# Nanobody replacements against a Comamonas DUF4375 protein

The site on this DUF4375 domain-containing protein from Comamonas poses a problem of mixed chemistry. Its largely helical surface places hydrophobic side chains beside acids, histidines and exposed backbone, so a binder must cover the nonpolar parts without stranding polar groups that would otherwise bond to water. All structures and binding effects described here are computed estimates that still await experimental testing.

Target sequence: MTAENSLPEDAVSHEELLDLGARLQQALKNRADPQQPVSQAVTDVMLAAFIARNLHQGGFAQLFFNAQGGYLREMADMLQNVNARNTLNLYERAVRVCLADKPGYQSFLASDFVSDSALKNALHEVSLDYFASGLQFELEAAAQLRLVCQQARIWLRQHSCL

Starting nanobody (VHH): QVQLVESGGGLVQAGGSLRLSCAASGRTFGIVLMGWFRQAPGKERESVAAIGLKSGKLHYADSVKGRFTISRDNSKNTVYLQMNSLKPEDTAVYYCAALRKNTGPNYRFEQYWGQGTQVTVSS

Backbone model:
Amino acid sequence: MTAENSLPEDAVSHEELLDLGARLQQALKNRADPQQPVSQAVTDVMLAAFIARNLHQGGFAQLFFNAQGGYLREMADMLQNVNARNTLNLYERAVRVCLADKPGYQSFLASDFVSDSALKNALHEVSLDYFASGLQFELEAAAQLRLVCQQARIWLRQHSCL
Amino acid sequence: QVQLVESGGGLVQAGGSLRLSCAASGRTFGIVLMGWFRQAPGKERESVAAIGLKSGKLHYADSVKGRFTISRDNSKNTVYLQMNSLKPEDTAVYYCAALRKNTGPNYRFEQYWGQGTQVTVSS
């Protein structure tokens, strides 16, 4: 058995999480009343899917570039809610990297993402620490993320076309 | 495609030493991180040590600091794990891992894993 083939039984797979996030996004887009409150579980799953996709693709640099300055507090709150403590510690370190160089951060967000910069390189180093420590956000969050996803699936059934 | 092949595992007495090797082949251009993970029976896989291939930055788990040393041979895309003062709790399958950064227009990390090599430390 290789380590890549072993998932905890209560884990939400990367593919399951991204699929659920996409279905929730479509359901929210199709709401008749966009001012209707959205459950916290739905918000948390969509943020979790966003984090999982971006960390897998390009680490914290990809995550912050695609976030474009949005949802920074909400992402931290979600990581705390699903007990992803080690991922949260690295996330907060990446936020501090951006805050320590606000002009570089703004230039990075306005860039084509491909160009190198001191800020991108600093975020890259946080990403290497994430991978070197063996973190995978979905596995760290395991049972708590599964519960939140179950609540979001209930919401999805109640708000999808009958 | 990156292939990783581990060697150097085996049986050793407590207090002894082993040196693991991991050779990368295939599309090795773009590898940014190589390292070692281990998994003991009934436990989750854990990081052991890693080295950033551009920066040389070293990463160690607290449980192995001062006993294990990661190093590399740049000419062969090979990393080594020198394991000294071995303890029975170091018994595990040791996996080499590599992180490759895509050099094309898509910025993408790719993870590669070796088959694993058994290390057994007897008391």

Numbering runs sequentially along each chain, with no antibody scheme applied. Every replacement is in the nanobody, and each variant is made from and compared with the working design, the best one so far.

## Tyr112Asn

Tyr112 in CDR3 has no stable contact with the target. Its replacement is predicted to be neutral. Asparagine makes no lasting contact either, suggesting that the ring contributes little here.

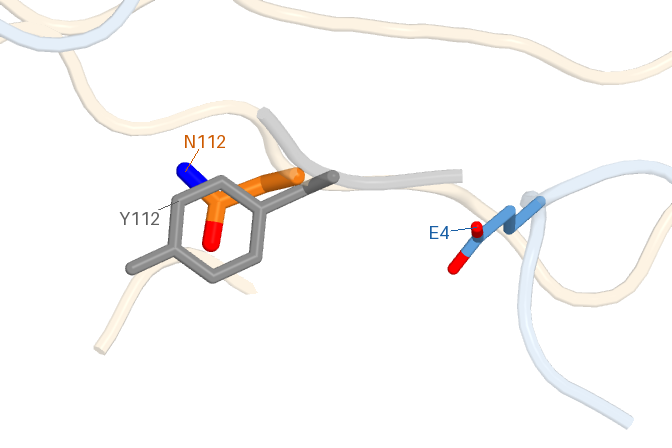
Tyr112Asn near target Glu4, with the old side chain in gray, the new one in orange and target residues in blue. Here and below, any dashes link polar atoms that lie close in one sampled model; the description keeps to bonds found in a majority of the models.

## Tyr107Trp + Arg108Thr

In CDR3, Tyr107 rests against target Gly58, Phe113 and Lys120, while Arg108 grazes target Gln57. Predicted affinity holds steady with the pair replaced. Tryptophan keeps those partners and adds target Ala61, and threonine settles against Gln57, but the extra contact brings no apparent net benefit.

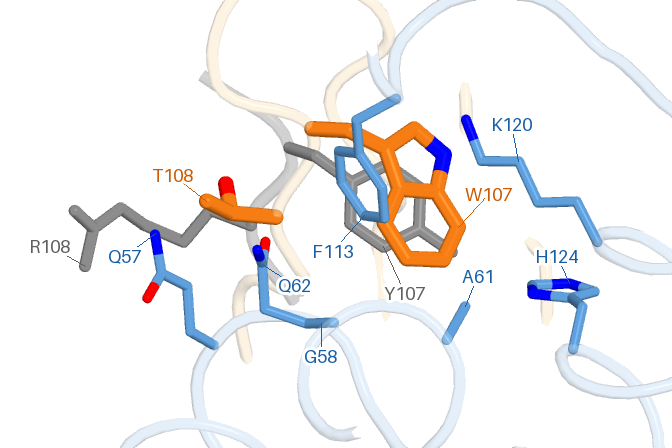
Tyr107Trp + Arg108Thr with target Gln57, Gly58, Ala61, Phe113 and Lys120.

## Lys101Arg + Tyr112His

Lys101 in CDR3 only brushes target His124, and Tyr112 has no regular partner. The modelled interface is about as good after both replacements. Arginine hydrogen-bonds to His124, perhaps merely displacing water, and the new histidine stays unengaged.

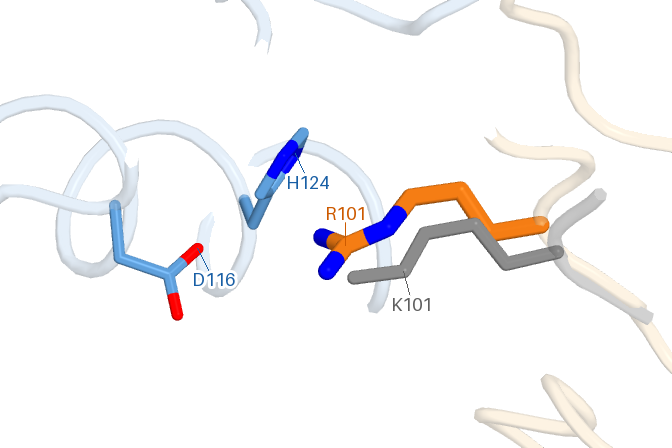
Lys101Arg with target Asp116 and His124.

## Tyr112Phe

This variant removes the hydroxyl from the unengaged Tyr112. The effect is predicted to be neutral. Phenylalanine also finds no steady partner, although nanobody Arg108 now leans on target Gln57. Position 112 appears tolerant, and the starting sequence remains the working design.

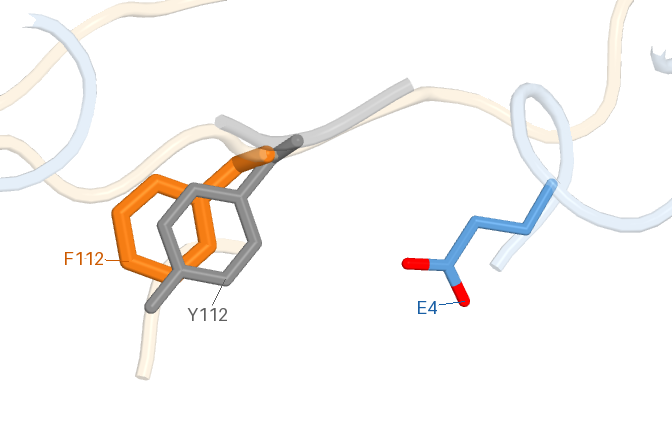
Tyr112Phe near target Glu4.

## Phe109Val

Phe109 in CDR3 lies against target Gly58, His124, Ser127 and Phe131, and forms a backbone-to-backbone hydrogen bond with target Gln57. With valine, predicted affinity falls sharply. No reliable bound arrangement emerges, so new contacts cannot be assigned. A small, branched side chain probably cannot span the surface that the ring covers.

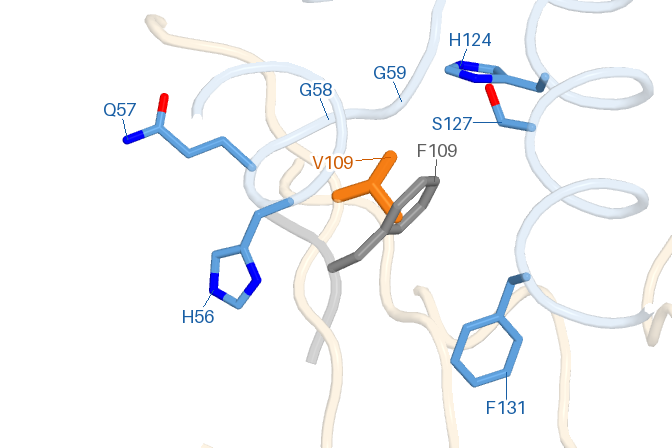
Phe109Val with target Gln57, Gly58, His124, Ser127 and Phe131.

## Gly52Tyr

Gly52 in CDR2 has no side chain and no persistent target contact. The tyrosine variant is predicted to bind more tightly and becomes the working design. Its ring covers target Leu128 and Ala132, and it hydrogen-bonds to target Asp129, plausibly filling vacant space with suitably mixed chemistry.

Elsewhere, nanobody His59 releases Asp129, and nanobody Lys57 no longer sits close to the like-charged target Arg93. Nanobody Arg108 and Trp113 gain contacts with target Gln57 and Met1, respectively.

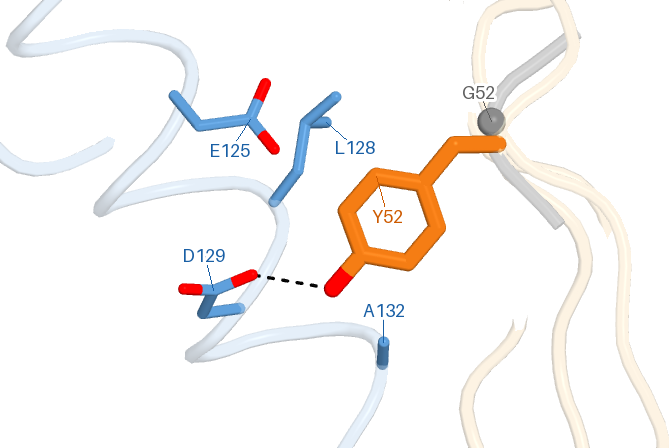
Gly52Tyr with target Glu125, Leu128, Asp129 and Ala132.

## Gln111Arg

Gln111 in CDR3 makes only glancing contact with target Met1, His56 and Phe131. Arginine is predicted to strengthen binding and joins Tyr52 in the working design. It lies against His56 and Phe131 and hydrogen-bonds to the His56 backbone. Its greater reach likely lets it donate to a carbonyl that glutamine leaves unpaired.

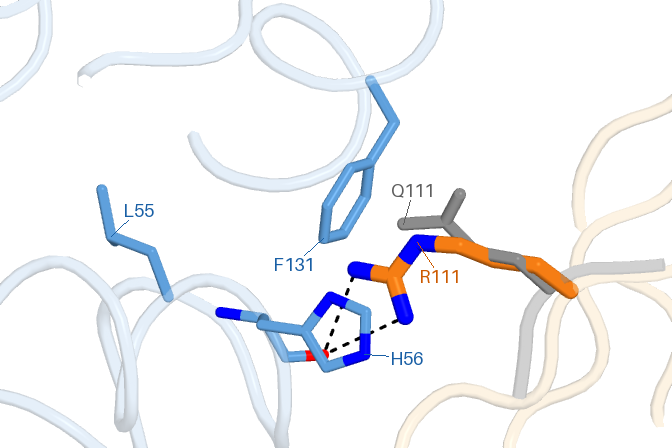
Gln111Arg with target Leu55, His56 and Phe131.

## Tyr52Arg

Tyr52 now contacts target Glu125, Leu128 and Ala132 and hydrogen-bonds to Asp129. With arginine, the modelled interface deteriorates, so tyrosine stays. Arginine forms salt bridges with both acids and still meets Leu128, but gives up Ala132. Nanobody Tyr107 also loses target His124, and nanobody Ser47 loses target Ser133. Exposed salt bridges compete with water and may not repay the loss of the ring's packing.

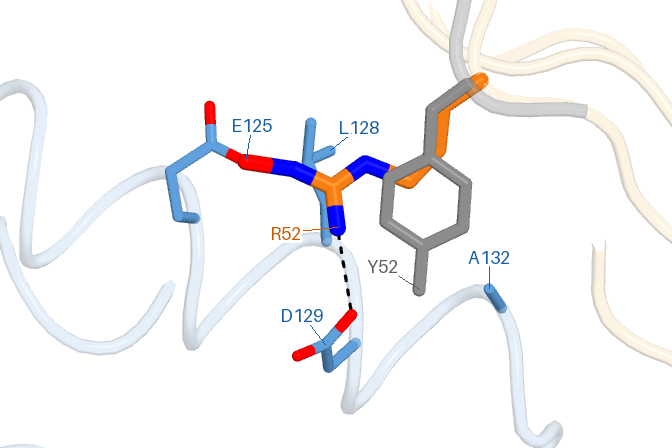
Tyr52Arg with target Glu125, Leu128, Asp129 and Ala132.

## His59Val

His59 in CDR2 sits against target Ala132 and Ser133. Valine is predicted to be deleterious. It scarcely reaches Ala132, and nanobody Ser47 shifts its hydrogen bond from the Ala132 backbone to that of Ser133. The shorter side chain probably leaves this end of the helix less well covered.

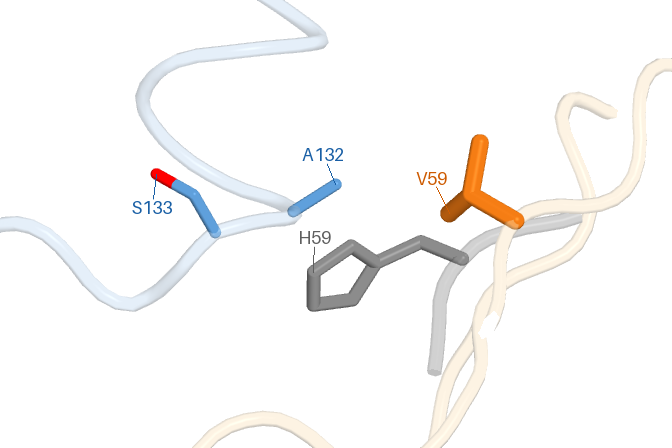
His59Val with target Ala132 and Ser133.

## Tyr107Phe

At this stage Tyr107 contacts target Gly58, Phe113 and His124, and hydrogen-bonds to the histidine. Removing its hydroxyl leaves predicted affinity essentially unchanged, and tyrosine is retained. Phenylalanine keeps the packing, loses that bond and gains one from its backbone to target Gln57. The hydroxyl seems dispensable.

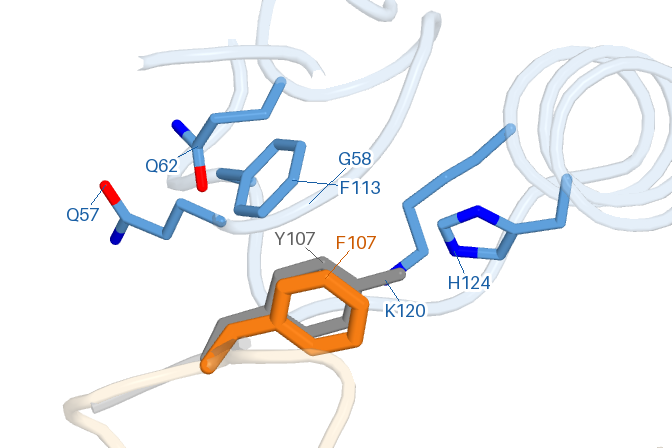
Tyr107Phe with target Gln57, Gly58, Phe113 and His124.

## Leu99His

Leu99 in CDR3 presses against target Phe131. The histidine variant is predicted to bind more weakly. It still touches Phe131, but nanobody Arg111 loses both that residue and target His56, including the hydrogen bond. A polar ring may suit this hydrophobic spot poorly and disturb its neighbor.

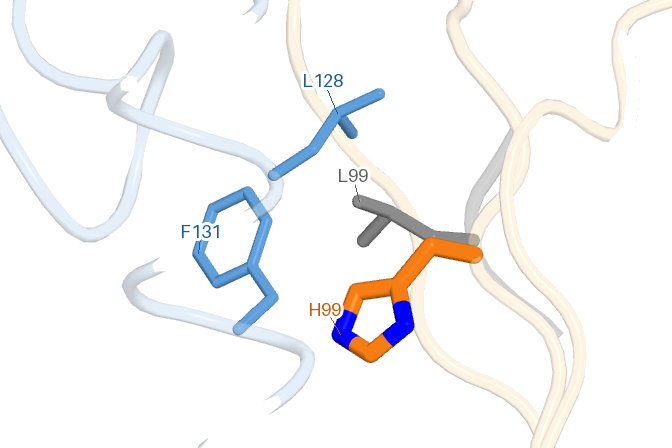
Leu99His with target Leu128 and Phe131.

## Leu33Val

Leu33 in CDR1 meets target Phe131 and Ala132. Shortening it is predicted to be neutral, and leucine stays. Valine contacts Leu128 and Phe131, while nanobody Phe109 trades Phe131 for Leu128 and nanobody Trp113 hydrogen-bonds to target Glu4. The hydrophobic contacts apparently redistribute at little cost.

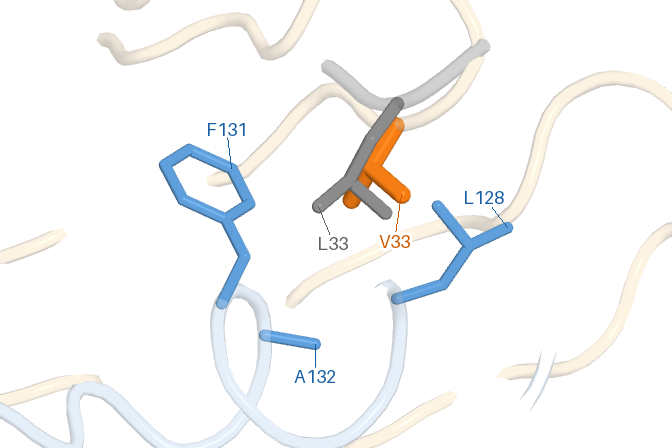
Leu33Val with target Leu128, Phe131 and Ala132.

## Lys101Leu + Phe109Tyr

Lys101 now rests on target His124. Phe109 covers target Gly58, Gly59, Ser127 and Phe131 and keeps its backbone bond to Gln57. Predicted affinity rises, and both replacements enter the working design.

Tyr109 preserves the ring's contacts and adds packing and a hydrogen bond to His124, which Leu101 hardly touches. Nanobody Val32 also gains His124 as Tyr107 releases it, and Arg111 leaves target Phe131. The new hydrogen bond is a plausible contributor, but neither replacement is tested alone, so credit belongs to the pair.

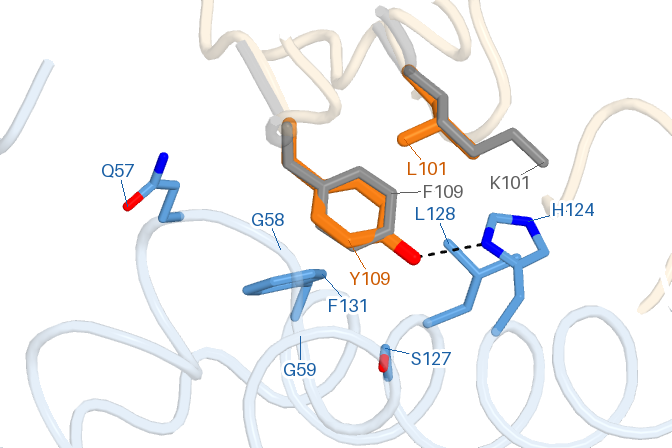
Lys101Leu + Phe109Tyr with target Gln57, Gly58, Gly59, His124, Ser127 and Phe131.

## Gly104Gln

Gly104 in CDR3 skims target Val114. With glutamine, the modelled interface neither improves nor deteriorates appreciably, and glycine is kept. Contact remains marginal, suggesting that the added side chain mostly faces solvent.

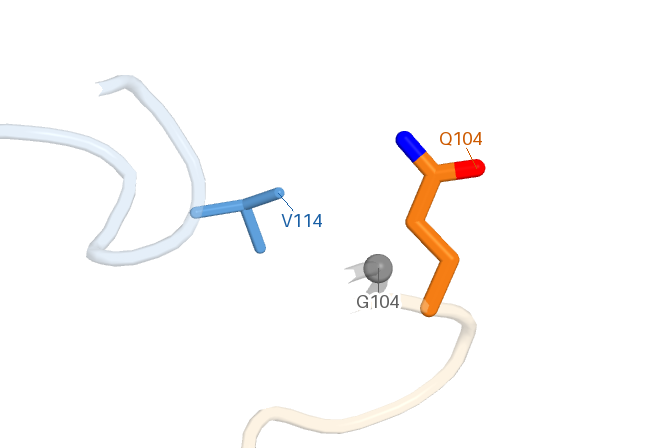
Gly104Gln near target Val114.

## Leu101Thr

Leu101 makes only faint contact with target His124. Threonine is predicted to weaken binding. Its own contact is equally faint, which does not explain the result. Nanobody Arg111 regains target Phe131, but Val32 loses target His124 and Leu128, so the cost may lie in poorer support for neighboring residues.

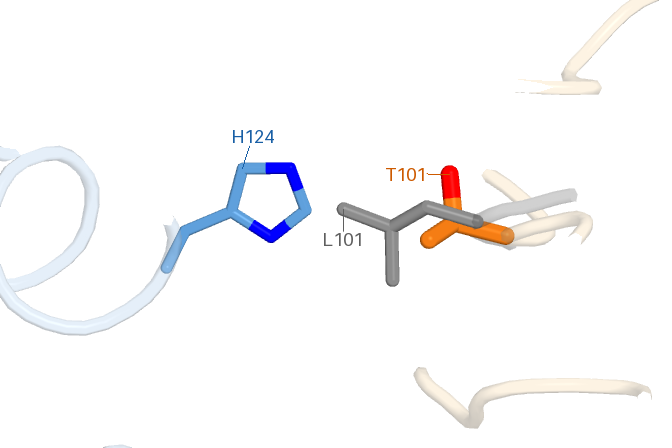
Leu101Thr near target His124.

## Tyr109Leu

Tyr109 spans target Gly58, Gly59, His124, Ser127 and Phe131, with hydrogen bonds to His124 and the Gln57 backbone. Leucine is predicted to be deleterious. Only the backbone bond and the Gly58 contact survive, and small gains by other nanobody residues do not compensate. As with valine, hydrophobicity alone seems a poor substitute for a broad, flat ring.

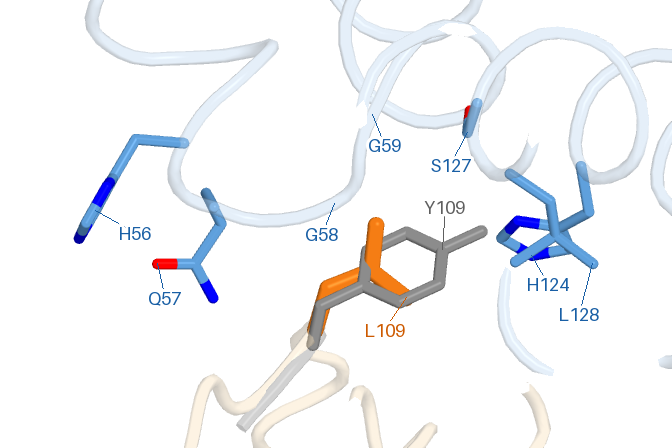
Tyr109Leu with target Gln57, Gly58, Gly59, His124 and Ser127.

## Tyr109Glu + Arg111Glu

Tyr109 bridges the target surfaces around Gly58 and Ser127, while Arg111 lies against target His56 and bonds to its backbone. This variant is predicted to bind far more weakly, and modelling finds no convincing complex. It removes a ring and a hydrogen-bond donor while introducing negative charges that are costly to bury. Either replacement, or both, could be responsible.

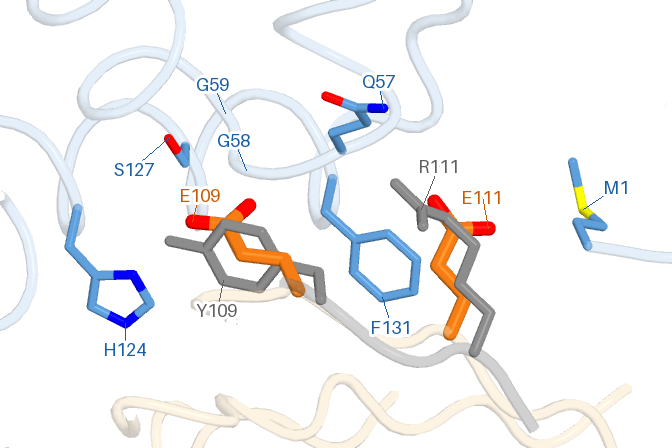
Tyr109Glu + Arg111Glu with target Gln57, Gly58, Gly59, His124, Ser127 and Phe131.

## Gly52Tyr + Lys101Leu + Phe109Tyr + Gln111Arg

The best design overall carries these four replacements. It is predicted to bind much more tightly than the starting nanobody, and its interface is modelled with confidence.

Final sequence: QVQLVESGGGLVQAGGSLRLSCAASGRTFGIVLMGWFRQAPGKERESVAAIYLKSGKLHYADSVKGRFTISRDNSKNTVYLQMNSLKPEDTAVYYCAALRLNTGPNYRYERYWGQGTQVTVSS

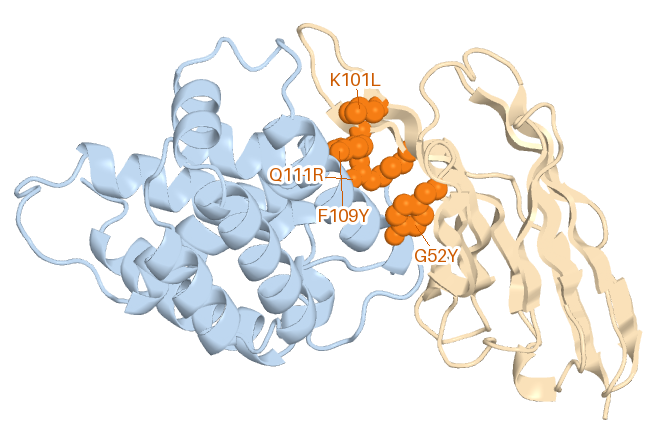
The final complex, with the target in pale blue, the nanobody in pale orange and the side chains that differ from the start as orange spheres.

## What the target wants from a binder

The predictions favor an aromatic ring at nanobody position 109, spanning target Gly58, His124, Ser127 and Phe131 while its backbone pairs with Gln57. They also favor tyrosine at 52, covering target Leu128 and Ala132 and bonding to Asp129, and arginine at 111, reaching the target His56 backbone.

Around these, the models prefer leucine at 99 against target Phe131, histidine over valine at 59, and leucine over threonine at 101. Position 33 accepts leucine or valine, and 107 accepts each aromatic tried, though tryptophan appears only in a pair. Positions 104 and 112 seem indifferent to the replacements tested.

The predictions argue against aliphatic residues at 109, histidine at 99, glutamates at 109 and 111 together, and trading the ring at 52 for salt bridges. Overall, they favor broad nonpolar coverage with hydrogen-bond donors along its edges.